# Design review: a minibinder against 3-oxo-tetronate 4-phosphate decarboxylase

A binder at this site has to cover nonpolar side chains that sit close to charged ones, on a surface made largely of loops. Shutting out water suits the first group but can be costly for the second. The target is 3-oxo-tetronate 4-phosphate decarboxylase from Eubacteriales, and the minibinder has 64 residues. All structures and outcomes here are computed predictions, and none has been tested by experiment.

Target sequence: MQIDKDAVREILLVAKRLDEKQLLNAVEGNISIKRGGLIYVTPSAKNKAFLTEEMIAVTDLEGNQIGGTLKATSELRLHVLTYQMREDIGGIVHAHPSYLTAHAVCGRPVETRAYPEMMFKYGRIEVAGYGRPGTDDICRDLGPILKHSNVALLENHGAIAVGPDAIEAMNNMEAAEAIAKVLTISKLVGTQKDLPEEECRHLLSQHEEQQVTFR

Starting binder: MYWITDEGKEFLKSEGFNAIQTKEQPQFIYFIPVDDPDLTIVFPAEALKKSEALPELRPYLVEQ

Co-folded model of the target and the binder:
């Protein structure tokens, strides 16, 4: 039998961590795990810090809910369709962290020539075009982006991070937000000092090599 | 209204879950891991009967 109690505990752990880091916004944001032919996902309209195990929704791979005391997130289609884009995705975090969301509201990718760690780990965090939240249109541009990235911005909305599990999806969201914060704040401190073009190409090439082994 | 049979409870116990369905909340079946009794996963009985995701449970859900 394919029911996994550890998936439920992992969602609660990730929800609590994201709330403690202020990456969730009251009742916004949602977390899911694909495991054993099921999707475990946070419920609609609940503060993620106060979730209990019975509140976690369980669906089939098509998003038909079979478990949990509360209705699954209103953004369930985002998770279902994202799992269909890459078979290696086992966890998804969708959230509205301030710095990533500011980039999404501006329609601007997160990119730099001045921060090697960002270039190496994430390359360029791209913007998927606007789609009405809760509809399949939110995923229109996401598939191509996720072929080369584990974090994407959703235009005028927020961000999505993926991983082999929800913990790694959370790690990607936290790191991407921290990087976006550094890049934003550095413009207040002064002018970013760009690396030489050859060094930028080298770091971005290393990023591409890392993504092949994960994806 | 669907109810889990005694055979269904024994099947779930062999799979590592104590299954509880009460007259107070008969629409829900509570799956409690044998090795982690503080954890509960809840399934509406009708959803389990109608779902193709857990087909091995459908024979153990009977209308009363």
């Amino acid at each position: 039998m394919q029911i996994d109690k550890d998936a439920v505990r992992e969602i609660l752990l990730v929800a609590k961590r994201l709330d403690e880091k202020q990456l969730l916004n009251a009742v916004e944001g949602n977390i899911s795990i694909k495991r054993g032919g099921l999707i475990y996902v946070t419920p609609s309209a609940k503060n993620k810090a106060f979730l209990t195990e019975e509140m976690i929704a369980v669906t089939d791979l098509e998003g038909n809910q079979i478990g949990g005391t509360l209705k699954a997130t209103s953004e369930l289609r985002l998770h279902v369709l994202t799992y269909q884009m890459r078979e290696d995705i086992g966890g998804i975090v969708h959230a509205h962290p301030s710095y990533l969301t500011a980039h999404a509201v501006c329609g601007r990718p997160v990119e730099t020539r001045a921060y090697p760690e960002m270039m190496f780990k994430y390359g360029r965090i791209e913007v998927a075009g606007y789609g009405r939240p809760g509809t399949d249109d939110i995923c229109r541009d996401l598939g191509p982006i996720l072929k080369h990235s584990n974090v994407a911005l959703l235009e005028n909305h927020g961000a999505i991070a993926v991983g082999p599990d929800a913990i790694e999806a959370m790690n990607n969201m936290e790191a991407a937000e921290a990087i976006a914060k550094v890049l934003t704040i550095s413009k207040l401190v002064g002018t970013q000092k760009d690396l030489p073009e050859e060094e930028c190409r080298h770091l971005l090439s290393q990023h591409e090599e890392q993504q092949v082994t994960f994806r | 209204m669907y109810w889990i049979t005694d055979e269904g409870k024994e099947f779930l116990k062999s799979e590592g879950f104590n299954a509880i369905q009460t007259k107070e909340q008969p629409q829900f079946i509570y799956f409690i891991p044998v090795d982690d009794p503080d954890l509960t996963i809840v399934f509406p009985a009708e959803a389990l009967k109608k779902s193709e995701a857990l087909p091995e449970l459908r024979p153990y859900l009977v209308e009363q």

In the starting model, binder residues including F17, F31, I41 and F43 cover the target's nonpolar M1, I3, V8, V58 and I66. Binder D36 forms a salt bridge with target R9, and binder V42 shares a backbone hydrogen bond with target G68.

## Round 1: F to I at position 17

Binder F17, in strand 2, rests against target M1 and I3. It would seem that isoleucine here leaves predicted affinity far lower than the starting design's. The variant has no reliable bound pose, possibly because a shorter, branched side chain cannot cover what the ring does.

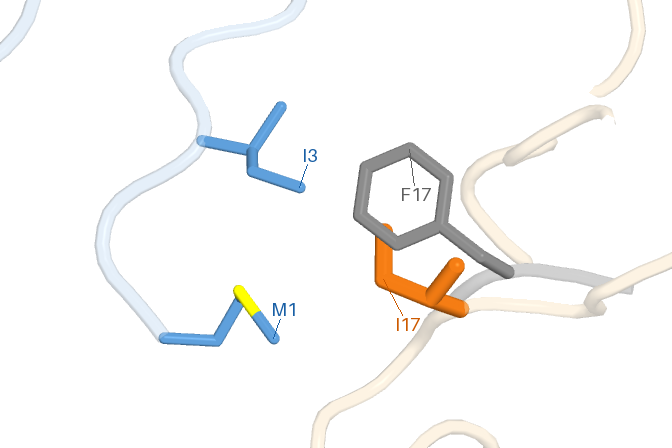
F to I at position 17 beside target M1 and I3, with the old side chain gray, the new one orange and target residues blue. Each close-up shows one of several predicted models, with close polar atoms joined by dashes; only those that persist from model to model count as bonds in the text.

## Round 2: T to H at position 40, L to W at position 54

Both binder residues lie in loops: T40 grazes target E53 and E54, and L54 lies against target I3 and I66. With both mutations present, the binder's hold is expected to loosen. The new contacts are uncertain. Tryptophan may crowd the nonpolar patch, but its effect cannot be separated from the histidine's.

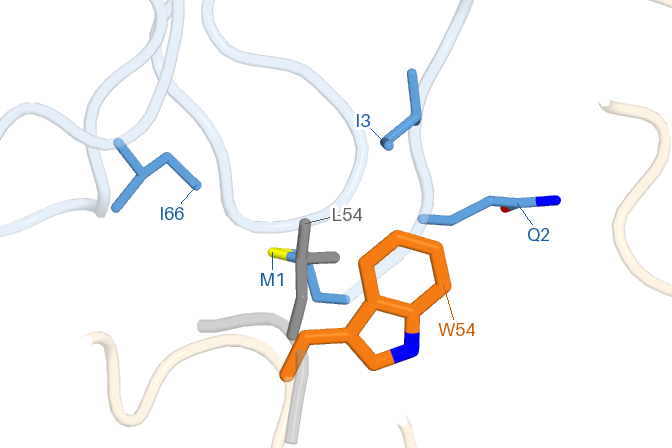
L to W at position 54, with target M1, Q2, I3 and I66.

## Round 3: F to M at position 17, I to V at position 41

Binder F17 covers target M1 and I3, while binder I41, in strand 4, meets target K5 and V8. The double mutant is a far weaker predicted hit than the current lead and cannot be placed with confidence. Losing the ring, shortening position 41 or both may leave gaps in the packing.

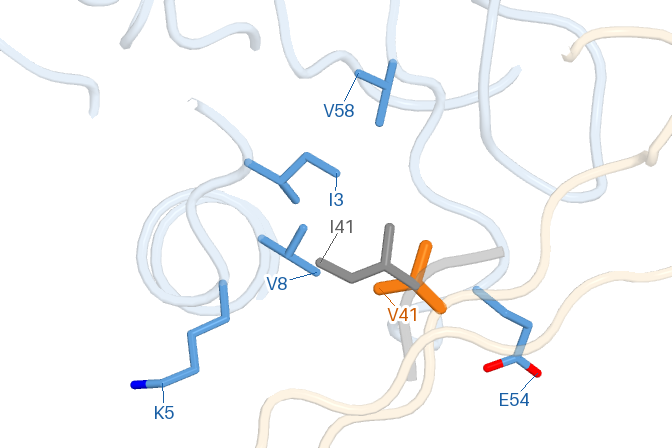
I to V at position 41, overlaid on the earlier pose, with target I3, K5, V8, E54 and V58.

## Round 4: L to Y at position 54

Binder L54, the loop contact with target I3 and I66, now changes alone. Think of tyrosine as a downgrade to predicted binding. No dependable pose emerges. Read alongside the tryptophan variant, this suggests that a large aromatic fits here less well than leucine.

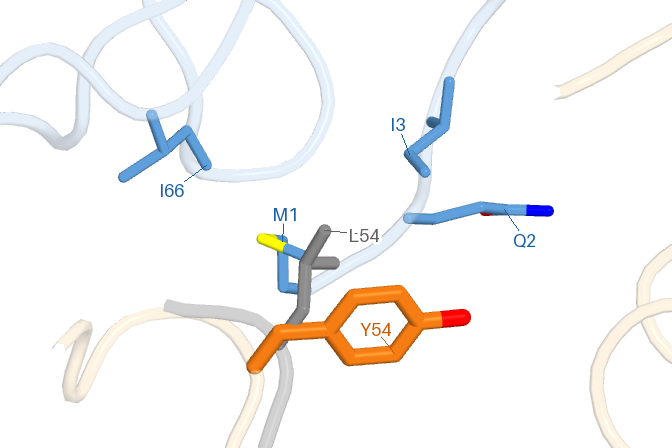
L to Y at position 54, with target M1, Q2, I3 and I66.

## Round 5: F to W at position 43, L to F at position 57

Binder F43, in strand 4, sits against target I3, V58, I66 and G67, and binder L57, in helix 3, touches target M1. The bottom line on this pair is much poorer modelled binding. The pose is unresolved. Both side chains grow, so either could overfill an already occupied space.

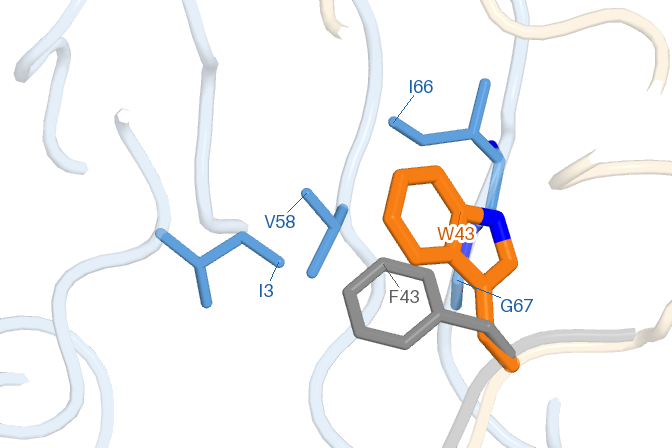
F to W at position 43, overlaid on the earlier pose, with target I3, V58, I66 and G67.

## Round 6: D to E at position 35, S to W at position 51

In the binder's loops, D35 brushes target K5 and S51 lies against target I66. These mutations appear to leave predicted affinity far lower, with no trustworthy pose to inspect. Glutamate keeps the charge while tryptophan adds much bulk, so crowding is plausible, although neither is tested alone.

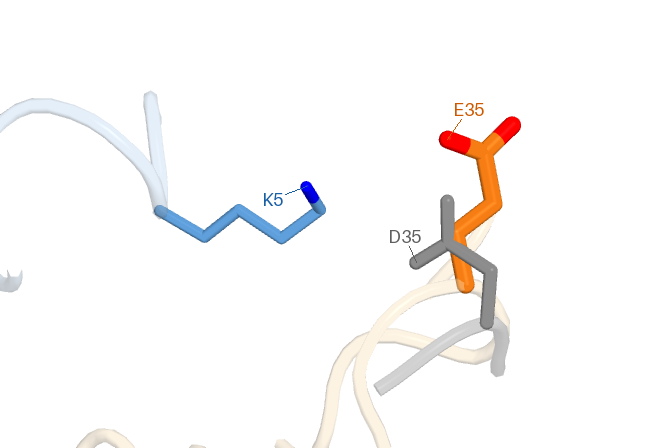
D to E at position 35, overlaid on the earlier pose, with target K5.

## Round 7: D to T at position 35, A to I at position 53

Binder D35 only just reaches target K5, and binder A53, also in a loop, skims target L38, D60 and I66. With this pair in place, the modelled hold loosens sharply. The binder's placement is uncertain. Removing a negative charge near lysine could be costly, as could pushing a larger nonpolar group toward aspartate.

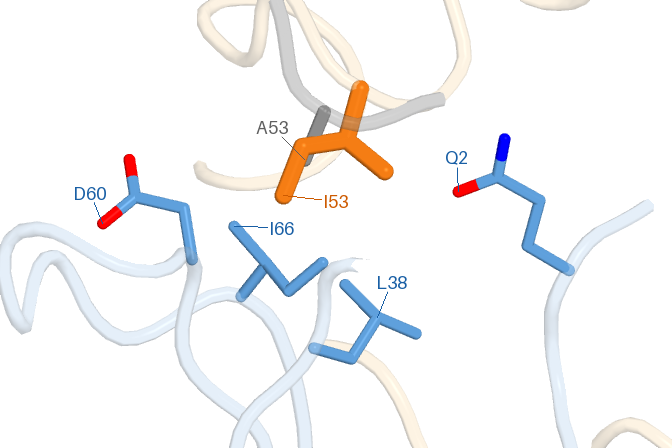
A to I at position 53, with target Q2, L38, D60 and I66.

## Round 8: L to K at position 12, D to E at position 35

Binder L12, in helix 1, contacts target M1, while binder D35 sits at the edge of target K5. The variant is a much weaker computed hit than the current lead, which is still the starting design. It has no convincing pose. Lysine may be a poor neighbor for methionine, but glutamate at position 35, shared with round 6, could also be responsible.

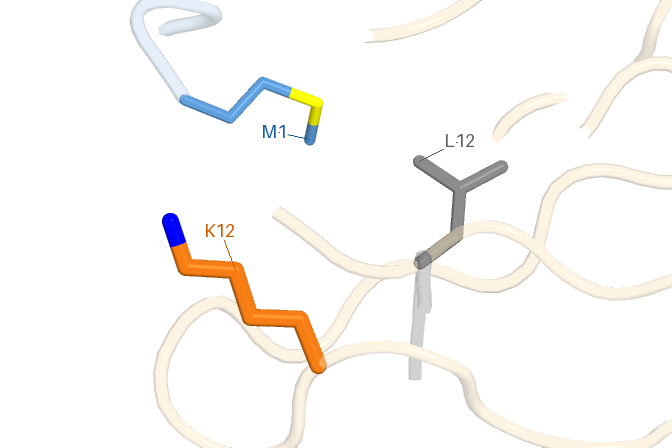
L to K at position 12, overlaid on the earlier pose, with target M1.

## Round 9: Y to R at position 30

Binder Y30, in strand 3, makes no consistent contact with the target. Think of arginine as an upgrade to predicted binding, and one that is carried forward in the current lead. Binder R30 forms a salt bridge with target E54. Its long, positive side chain probably helps by engaging a carboxylate that tyrosine leaves unpaired.

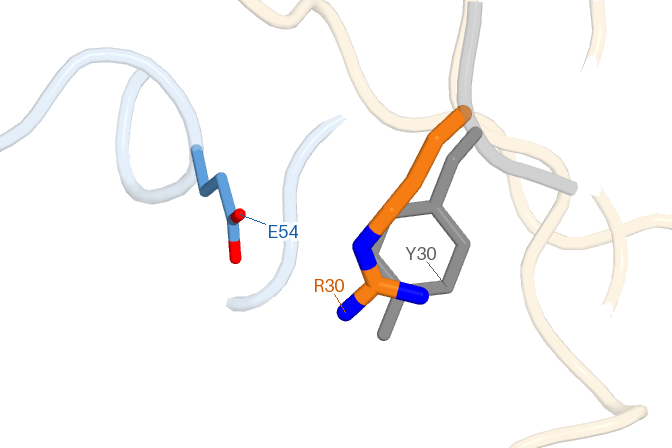
Y to R at position 30, with target E54.

## Round 10: V to I at position 34

Binder V34 occupies a loop and has no lasting target contact. The bottom line on isoleucine is that predicted binding is essentially unaffected, and the mutation is not kept. The new side chain also fails to engage the target, which likely explains why the extra carbon matters little.

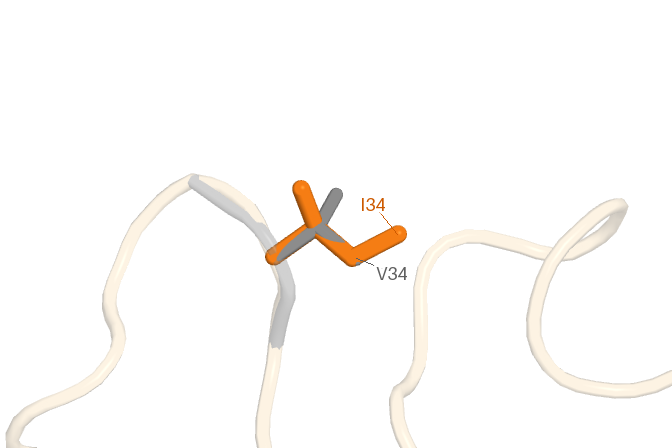
V to I at position 34, with no target residue close enough to draw.

## Round 11: P to Q at position 33

Binder P33, in strand 3, leans on target K5. Glutamine would seem to leave predicted affinity far below the current lead's. No pose is secure enough to show why. Proline's rigid ring may both shape the backbone and offer a compact surface to the lysine's hydrocarbon stem.

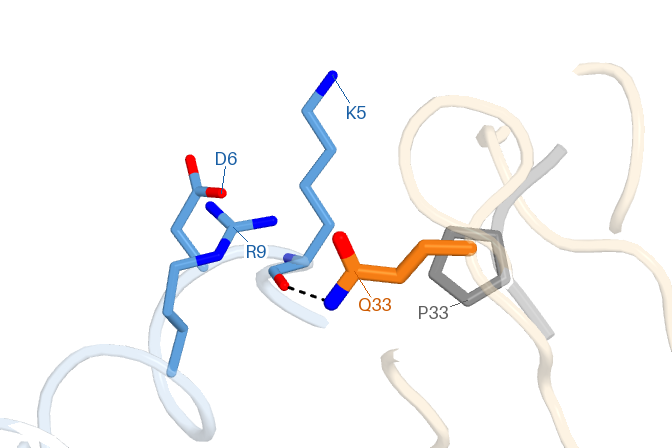
P to Q at position 33, with target K5, D6 and R9.

## Round 12: F to L at position 17, P to D at position 33

Binder F17 spans target M1 and I3, and binder P33 meets target K5. With both replaced, the hold is predicted to loosen greatly.

Binder D33 still touches target K5 and adds a salt bridge to it, but binder L17 has no stable target contact. Binder D35 loses a salt bridge to target K5, and binder D36 and L39 stop packing against target K5 and V8, respectively. The new charge pair may merely displace another while packing suffers. Both positions also respond badly to other single mutations, so either could drive the loss.

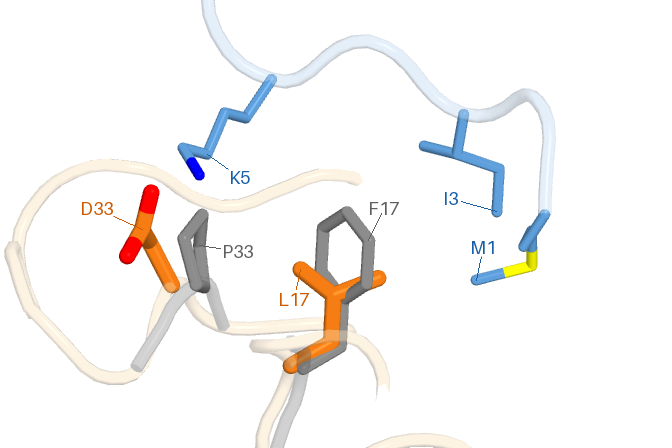
F to L at position 17 and P to D at position 33, with target M1, I3 and K5.

## Round 13: F to Y at position 28, P to Q at position 44

Binder F28, in strand 3, touches target T69, and binder P44, in strand 4, touches target G67. The binder with both mutations is a far stronger predicted hit and becomes the current lead, retaining R30.

Binder Y28 keeps the contact with target T69 and hydrogen bonds to its backbone. Binder Q44 lies against target I66 and G67, makes a backbone-to-backbone hydrogen bond with I66, and bonds to the backbone of target G68. Elsewhere, binder V42 gains packing against target G68, and binder A53 against target D60. Binder E15 loses a hydrogen bond to the target M1 backbone, and binder D36 and F43 lose packing against target K5 and G67, respectively.

Tyrosine adds a hydroxyl, and glutamine supplies a side-chain amide plus the backbone NH that proline lacks. These groups probably suit a target loop whose glycines leave its backbone accessible, though neither mutation can be credited alone.

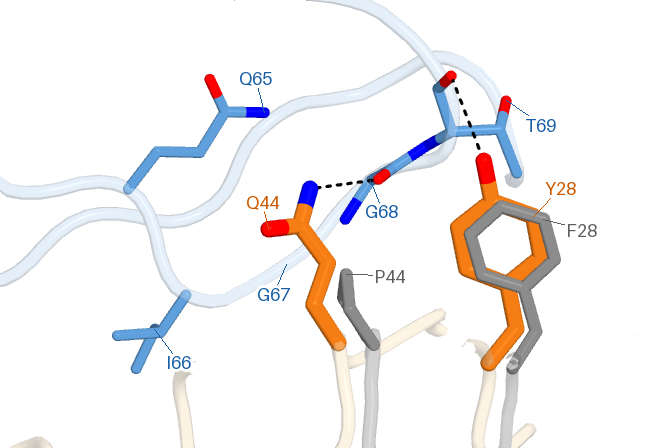
P to Q at position 44 and F to Y at position 28, with target Q65, I66, G67, G68 and T69.

## Round 14: L to I at position 39, L to V at position 48

Binder L39, in a loop, nestles among target K5, V8, R9 and E53, while binder L48, in helix 2, grazes target I66. Think of the pair as a large downgrade to computed binding. The bound arrangement is unclear. Branching nearer the backbone may spoil the fit at position 39, or valine may weaken the helix.

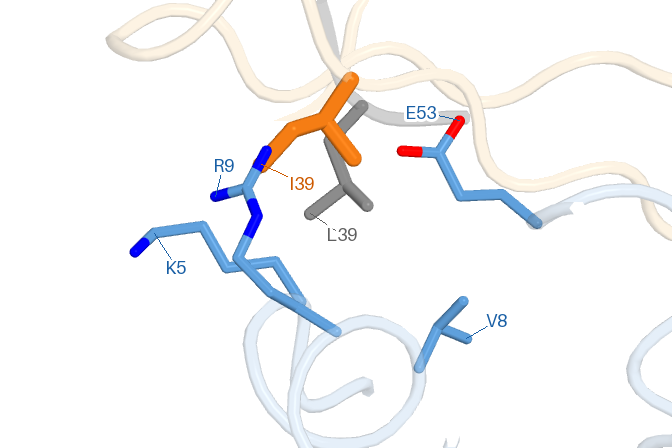
L to I at position 39, overlaid on the earlier pose, with target K5, V8, R9 and E53.

## Round 15: I to L at position 41

Binder I41 presses against target K5 and V8 from strand 4. The bottom line on leucine is about the same predicted binding, so the current lead stands. Binder L41 keeps those contacts. Binder L48 and L54 gain packing against target I66 while binder L39 loses target V8, shifts that may offset one another.

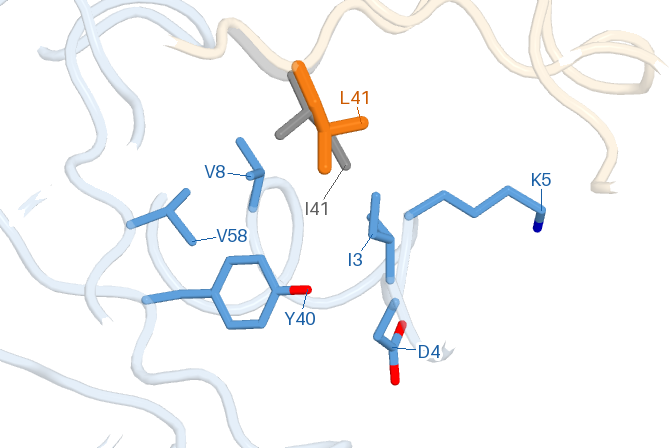
I to L at position 41, with target I3, D4, K5, V8, Y40 and V58.

## The design with F to Y at position 28, Y to R at position 30 and P to Q at position 44

The best design overall comes from round 13. It has a confidently modelled interface and is predicted to bind far better than the start.

Final binder: MYWITDEGKEFLKSEGFNAIQTKEQPQYIRFIPVDDPDLTIVFQAEALKKSEALPELRPYLVEQ

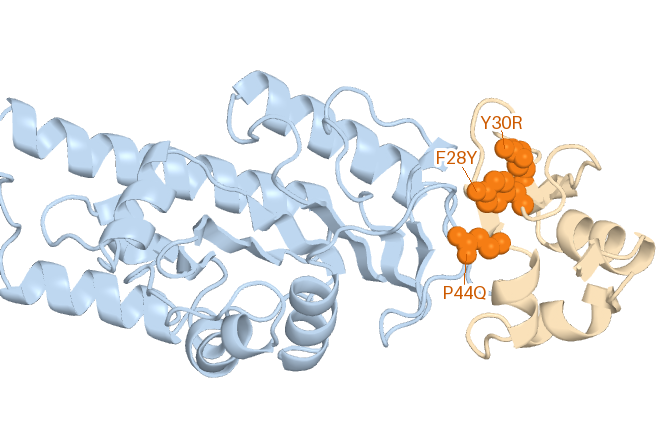
The whole final complex, with the target pale blue, the binder pale orange and side chains that differ from the start as orange spheres.

## What this target wants from a binder

The predictions favor a closely fitted nonpolar center. Binder F17, F31 and F43 surround target I3, with F43 extending to target V58 and I66, while binder L12 and L57 cover target M1. Single mutations support phenylalanine at binder position 17, proline at 33 and leucine at 54, and allow either isoleucine or leucine at 41. The case for keeping binder L12, L39, F43 and L57 is less direct, since they change only in paired mutations.

Around that center, the predictions favor matched polar partners: binder R30 for target E54, binder D36 for target R9, and binder Y28 and Q44 together, alongside V42, for the target backbone from I66 to T69. They argue against removing the ring at binder position 17 or 33, against large aromatics at 54 and, more tentatively, against extra bulk at 43, 51, 53 or 57. A new salt bridge looks most useful when it leaves the existing packing intact.